Designing an antibody Fv against a Collinsella DUF961 protein

The target is a DUF961 domain-containing protein from Collinsella, or possibly one domain of it.

Target sequence: MAYKLDLNGHRFFLAGNSIAYEYDRATNQRTDKIEGVRFDVVDLQNGYEHLNVLVAGAPTLLFDPDNDEIPTGTEVVFTNLNARPYVGRNGRIAVTASADACRLANQQRGKE

The binder is an antibody Fv with a heavy chain (HC) and a light chain (LC), each numbered sequentially.

Starting design: VH: QVQLQQSGPGLVKPSGTLSLTCAVSGASITSGRYLSWVRQSPGRGLEWIGGILVGISTFYSPSLKSRVTMSVDQPKNQFSLHLTSVTAADTAVYYCARIIQESAYWGQGTLVTVSS VL: DIQLTQSPSSLSVSVGDRVTITCRASQAISSALAWYQQKPGKAPKLLLYAASILQSGVPSRFSGSGSGTDFTLTISSLQPEDFATYYCQHYNSYWFFGGGTKVEIK

Backbone model:
């Protein structure tokens, strides 16, 4: 049986977004291929804890991490957010999270 | 509404340069957006040419990399394709595309014929 | 360097038939896989992304499944407007298209 965190109804503020690069297993090196975008969000219903959410696929940043400042209170919405706890190698609980999409909360789906 | 409008010559001489422009309306081309060119011919189906992650990186199909250049003009809200040393094998319908994570927007297509 | 192989390359079917199209990757890929419908003279239209997520406005008779190397598009009951060519696509910073599957009237 697999467990999932129930984040239904949770609200998220964007703290950052960054490119997730693909790693080549043969060389153990980062490639120039981009596997997706990682969104660092603050969970407003979980003590303002951070969640790092991977959205795989064509990389679209909401903000340029080098040149933009993210306004305070920038809310985002995920499509099919999936977060799962696991026990890390050090014995501590960690979370792995993914989603199919991420957009600004004030945007309609499929628009910018 | 987001719309992509293509422009550029439909006839190019062999060994010349194919040049196309895609104008975006209804949304801004800002850093972190992914823009792409795709072409289609009866013999090859859909073929990706390359993509631009605006302000970050440009990616080219390995088979076309030596002949292709793409660019973005953010003030004009346009992006462009240049393909050099064309032959008849480059005859195709060319599409620009703008992909966001939940949607795809495509230009209307431009038939480019390489002929004397 | 990923190749996507669609099968079959064409289908002759009747309205109401269940249609299944397969896309196989030459190596395991992420779930960043899309399906497009294309009619003659038109740009491709996105049907599904992330292997199984229906694009807004796409009828529920379309569904997608799969992971790793094997992906499937299903049309549960073919309608007259569904005669078209279908393409799978793996998308990251590089894009890979399948060869297409033409769905024709029997």

The site spans target loops around D32 to I34, G57 to D64 and R109 to E112, plus neighboring strands. Binder residues carry HC or LC below, and unprefixed residues are the target's. All structures and effects are computed predictions and may not reflect real binding. Each variant is compared with the parent sequence, the best design so far.

1. The modeled complex suggests that HC I56->V loosens binding. This CDR-H2 isoleucine only grazes L61, and the shorter valine merely brushes I19, Y21 and L61. Elsewhere HC I99 gains packing on A58, but LC Y94 loses its hydrogen bond to D32, which may matter more than the local change.

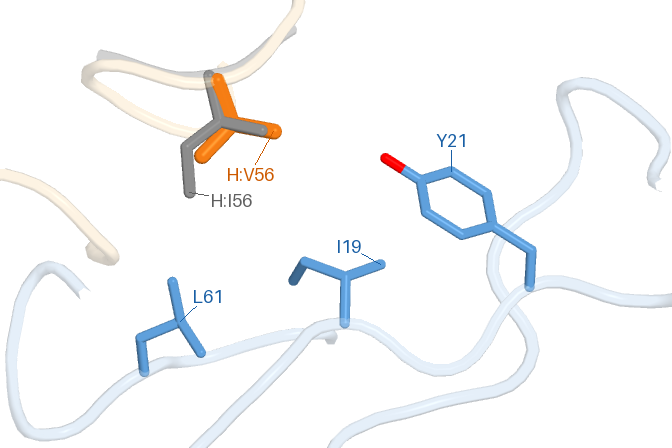
HC I56->V near I19, Y21 and L61, with the old side chain gray, the new one orange and target residues blue. Dashes in these pictures mark polar contacts in a single prediction; the description keeps to bonds found in a majority of the models.

2. For HC G32->E, the prediction is much weaker binding. The CDR-H1 glycine makes a backbone-to-backbone hydrogen bond with L61, whereas the glutamate variant has no reliable pose. Repulsion from nearby D64 is a plausible cause.

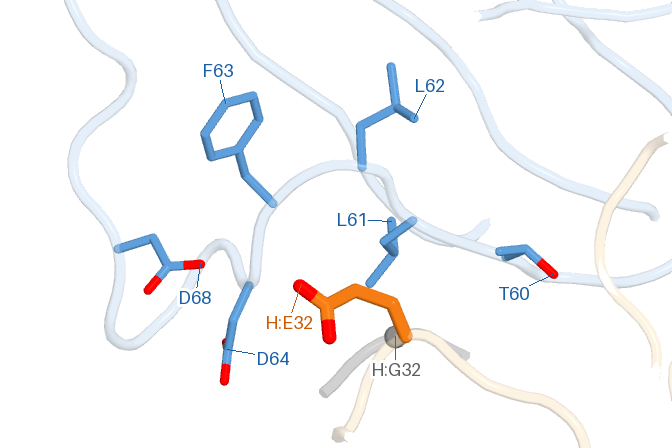
HC G32->E beside the target stretch from T60 to D64.

3. The complex bearing LC Y94->G is expected to be far looser than the parent's. The CDR-L3 tyrosine hydrogen-bonds to D32. Glycine removes that side chain and makes the loop more flexible, and no convincing placement remains.

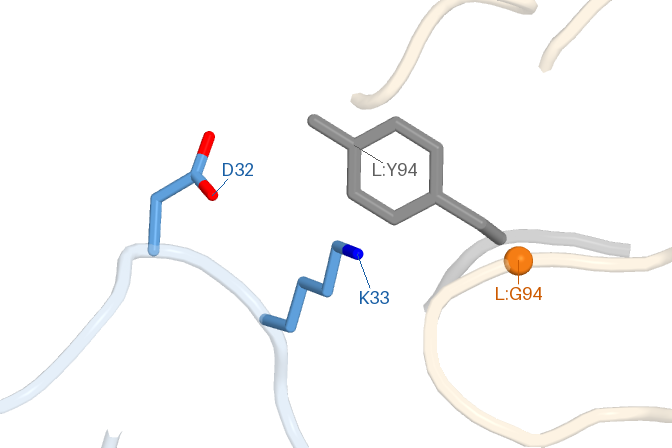
LC Y94->G laid onto the parent's pose, near D32 and K33.

4. Modeling suggests that HC G32->R tightens binding. Arginine gives up glycine's backbone bond but packs against L61 and D64 and forms a salt bridge with D64. HC E102 gains a hydrogen bond to the G110 backbone, while HC S31 stops packing on D64 and HC I99 loses its bond to T60. Complementary charge probably outweighs these losses, and this variant becomes the parent sequence.

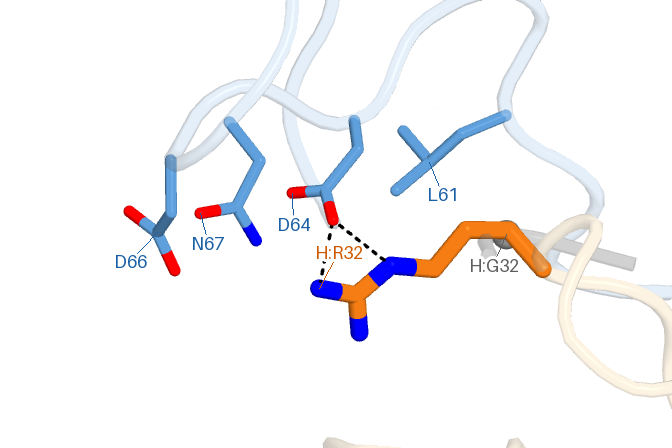
HC G32->R with L61, D64, D66 and N67.

5. With HC E102->N, predicted binding falls sharply. The CDR-H3 glutamate hydrogen-bonds to T79 and the G110 backbone and packs against A101 and R109. The shorter, neutral asparagine hardly reaches A101, and neighboring HC Q101 and HC S103 lose bonds to the target backbone. Glutamate's reach, and perhaps its charge, seems to hold the loop in place.

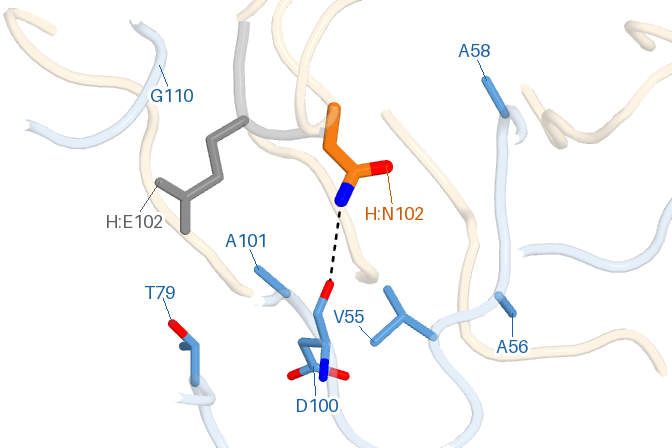
HC E102->N with target residues including T79, A101 and G110.

6. The complex with LC Y94->F is modeled as looser than the parent's. Tyrosine bonds to D32 and rests against K33, whereas phenylalanine keeps no stable contact. The two differ only by a hydroxyl, so that group appears to secure the ring.

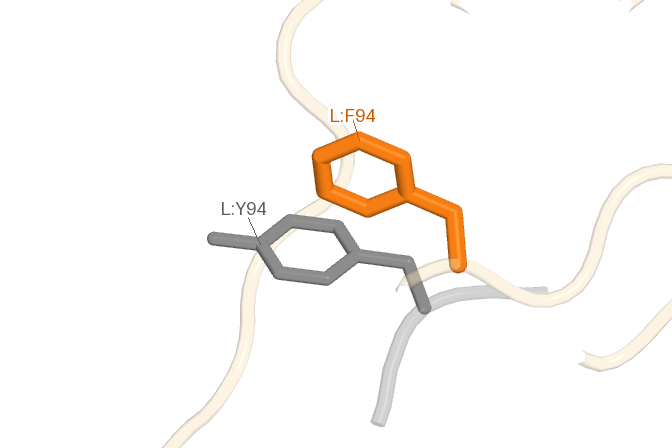
LC Y94->F with the parent laid onto the new pose, where no target residue is close enough to draw.

7. The model suggests that LC Y94->V greatly loosens binding. Valine has neither the hydroxyl that meets D32 nor the ring beside K33, and the pose becomes uncertain. Since phenylalanine costs less than valine or glycine, the ring probably contributes too.

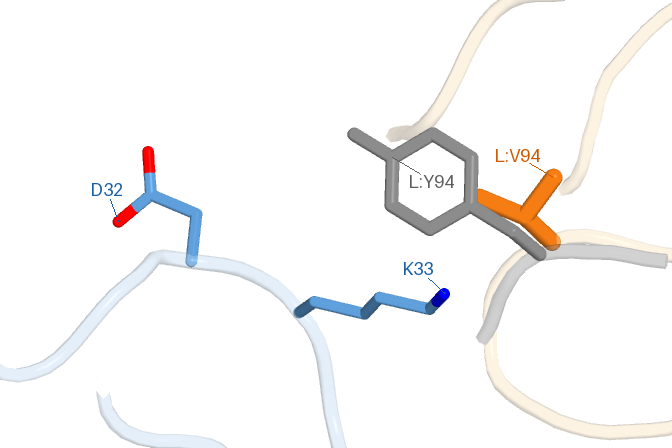
LC Y94->V near D32 and K33.

8. For HC I100->Y/HC E102->N/LC S93->P, the prediction is a large loss of binding. In the parent, HC I100 packs on E112 and LC S93 packs and hydrogen-bonds at I34. The variant has no dependable pose. HC E102->N is already damaging alone, so this result says little about the other swaps.

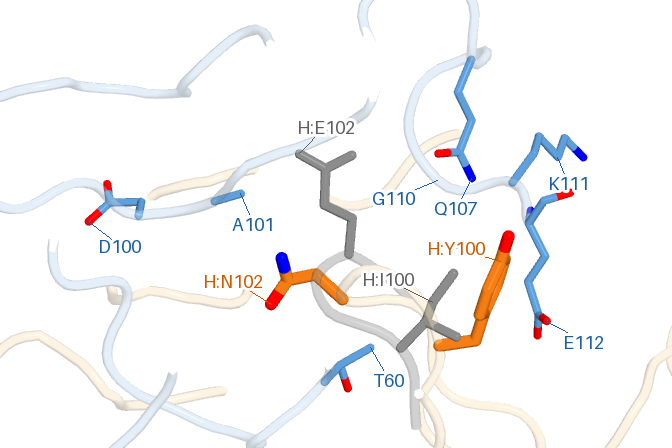
HC I100->Y/HC E102->N laid onto the parent's pose, near T60, A101, G110 and E112.

9. The complex bearing HC S31->Y is expected to be looser. This CDR-H1 serine only skims L61. Tyrosine packs on D64, but HC R33 loses its hydrogen bond to the L61 backbone, suggesting that the bulky ring disturbs a more useful neighbor.

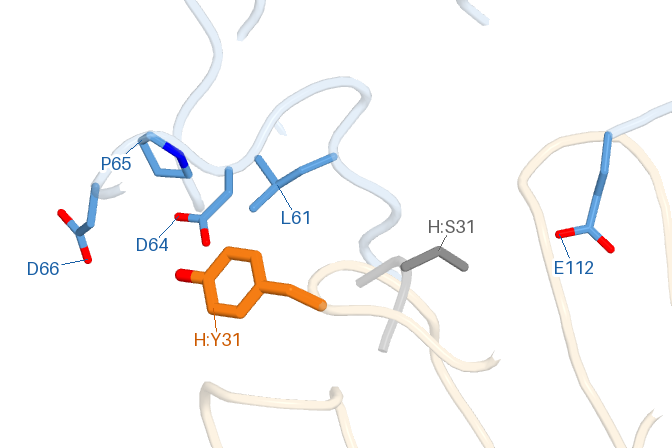
HC S31->Y with L61, D64, P65, D66 and E112.

10. Modeling indicates that HC R32->D loosens binding greatly. Aspartate replaces the salt-bridge partner of D64 with a like charge, and no trustworthy pose emerges. Both acids fail here while glycine and arginine are accepted, which points to repulsion rather than size.

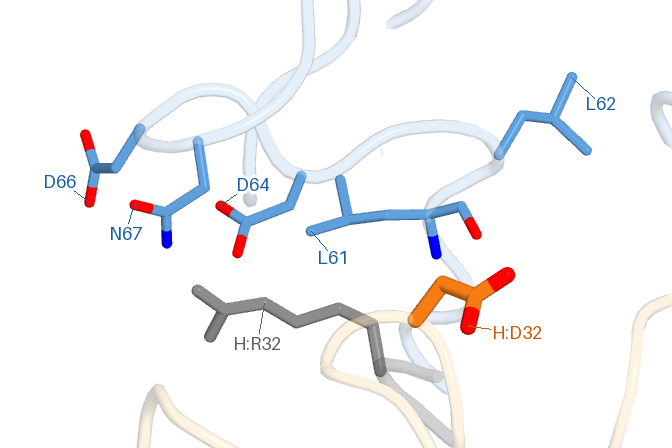
HC R32->D near L61, D64 and D66.

11. With HC R32->G/HC R33->K/HC I99->L, predicted binding improves. The restored glycine trades the D64 salt bridge for backbone hydrogen bonds with T60 and L61. Lysine keeps arginine's bond to the L61 backbone but drops its T60 packing and E112 salt bridge. Leucine, in CDR-H3, still packs on A58 and adds a backbone bond to T60. Nearby, HC Q101 gains a bond to the A58 backbone, although HC E102 loses its bond to G110. A closer fit along this target loop may explain the gain, but no single swap can be credited. All three enter the parent sequence.

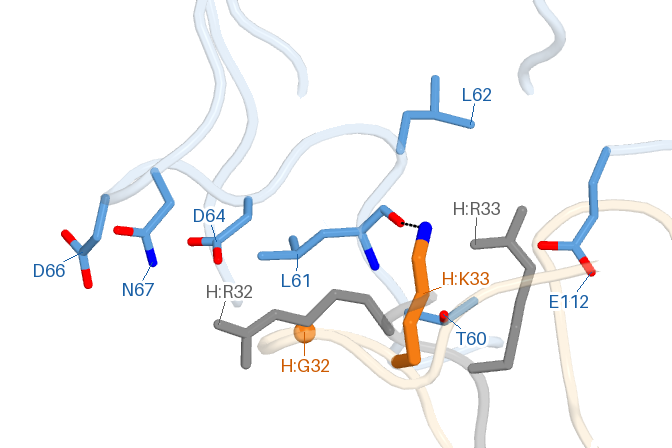
HC R32->G/HC R33->K with T60, L61, D64 and E112.

12. The complex with LC S93->P is predicted to be far looser. The CDR-L3 serine packs on I34 and hydrogen-bonds to its backbone. Proline cannot donate a hydrogen bond and constrains the loop, either of which could explain why the model finds no reliable pose.

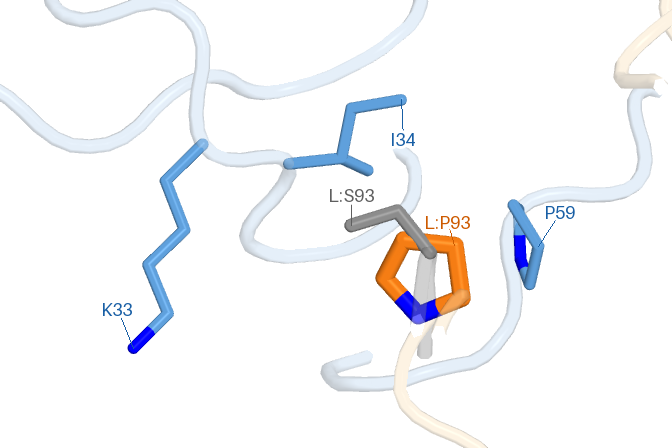
LC S93->P near K33, I34 and P59.

13. The modeled complex suggests that HC S31->D leaves binding about the same. Serine makes only glancing contact with D64, and aspartate puts a like charge near D64 and D66. The contacts do not explain why this is tolerated. The parent sequence stays.

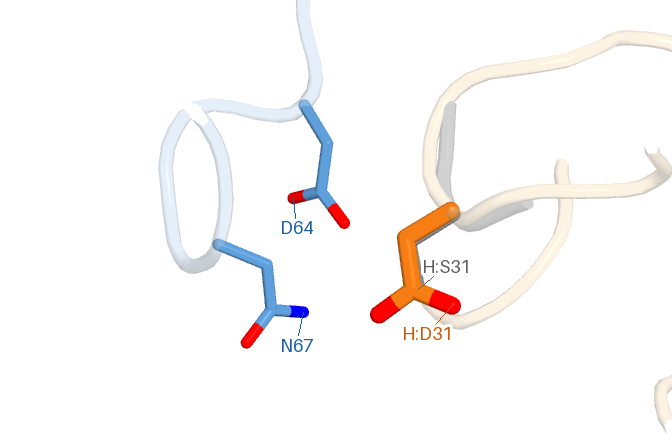
HC S31->D with D64 and N67.

14. For HC K33->N, the prediction is much weaker binding. Lysine hydrogen-bonds to the L61 backbone, while asparagine holds no lasting contact. HC L99 and HC Q101 lose bonds to T60 and A58, respectively, and new contacts elsewhere do not compensate. Arginine and lysine can both reach L61, so a long, positive side chain seems to suit this position.

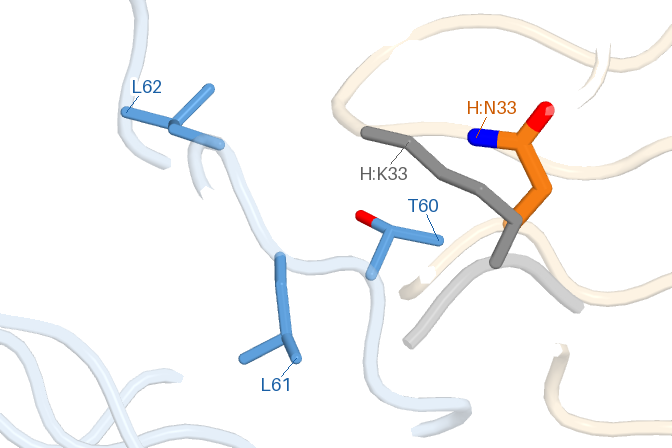
HC K33->N beside T60, L61 and L62.

15. The complex bearing LC S93->N is expected to be tighter. Asparagine keeps serine's contacts with I34, adds a hydrogen bond to the D32 backbone and packs against K33. LC Y94 also gains packing on D32. The larger polar side chain apparently spans more of this loop, and the swap joins the parent sequence.

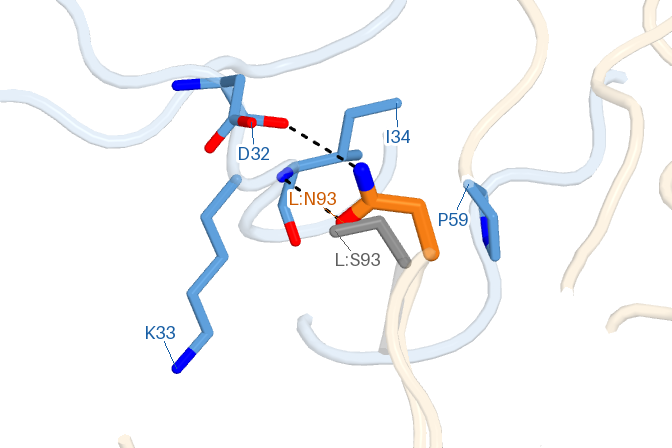
LC S93->N with D32, K33, I34 and P59.

16. Modeling suggests that HC L53->P/HC Q101->W/HC Y105->H greatly loosens binding. Proline, in CDR-H2, packs on P59 where leucine meets I19. Tryptophan lies against V37, F39, V55, A58 and T60, but forfeits glutamine's bonds to the A58 and T60 backbone. Histidine loses tyrosine's hold on G110 and E112, and HC G32 loses its bond with L61. Added packing seems not to repay the lost hydrogen bonds, though the swaps cannot be judged separately.

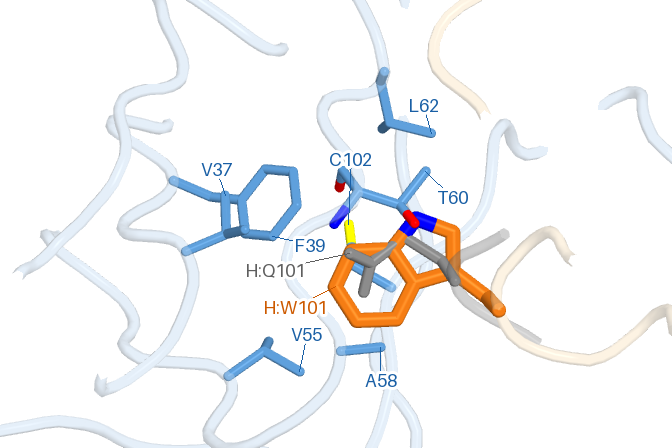
HC Q101->W among V37, F39, V55, A58 and T60.

The best design overall is variant 15, which differs from the start by HC R33->K/HC I99->L/LC S93->N. It has a confidently modeled interface and is predicted to bind far better than the starting design.

Final design: VH: QVQLQQSGPGLVKPSGTLSLTCAVSGASITSGKYLSWVRQSPGRGLEWIGGILVGISTFYSPSLKSRVTMSVDQPKNQFSLHLTSVTAADTAVYYCARLIQESAYWGQGTLVTVSS VL: DIQLTQSPSSLSVSVGDRVTITCRASQAISSALAWYQQKPGKAPKLLLYAASILQSGVPSRFSGSGSGTDFTLTISSLQPEDFATYYCQHYNNYWFFGGGTKVEIK

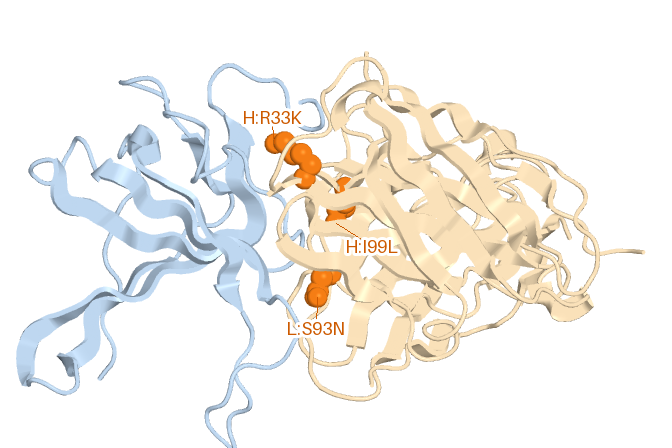
The whole final complex, with the target pale blue, the binder pale orange and side chains that differ from the start as orange spheres.

The predictions favor a binder that hydrogen-bonds to the target's loop backbones. Along A58 to L61, that means glycine at HC 32, a long, basic side chain at HC 33, and HC L99 and HC Q101 alongside, although these last two are not tested singly. Arginine is an alternative at HC 32, where it pairs with D64. At D32 to I34, the models prefer asparagine at LC 93 and tyrosine, hydroxyl included, at LC 94. HC 102 favors glutamate, lying against A101 and R103, while HC R98, HC I100 and HC Y105 meet E112.

The predictions argue against acids at HC 32, asparagine at HC 33 or HC 102, proline at LC 93, a bulky ring at HC 31 and trimming HC I56 to valine. Extra packing appears to be a poor trade when it costs hydrogen bonds to the target backbone.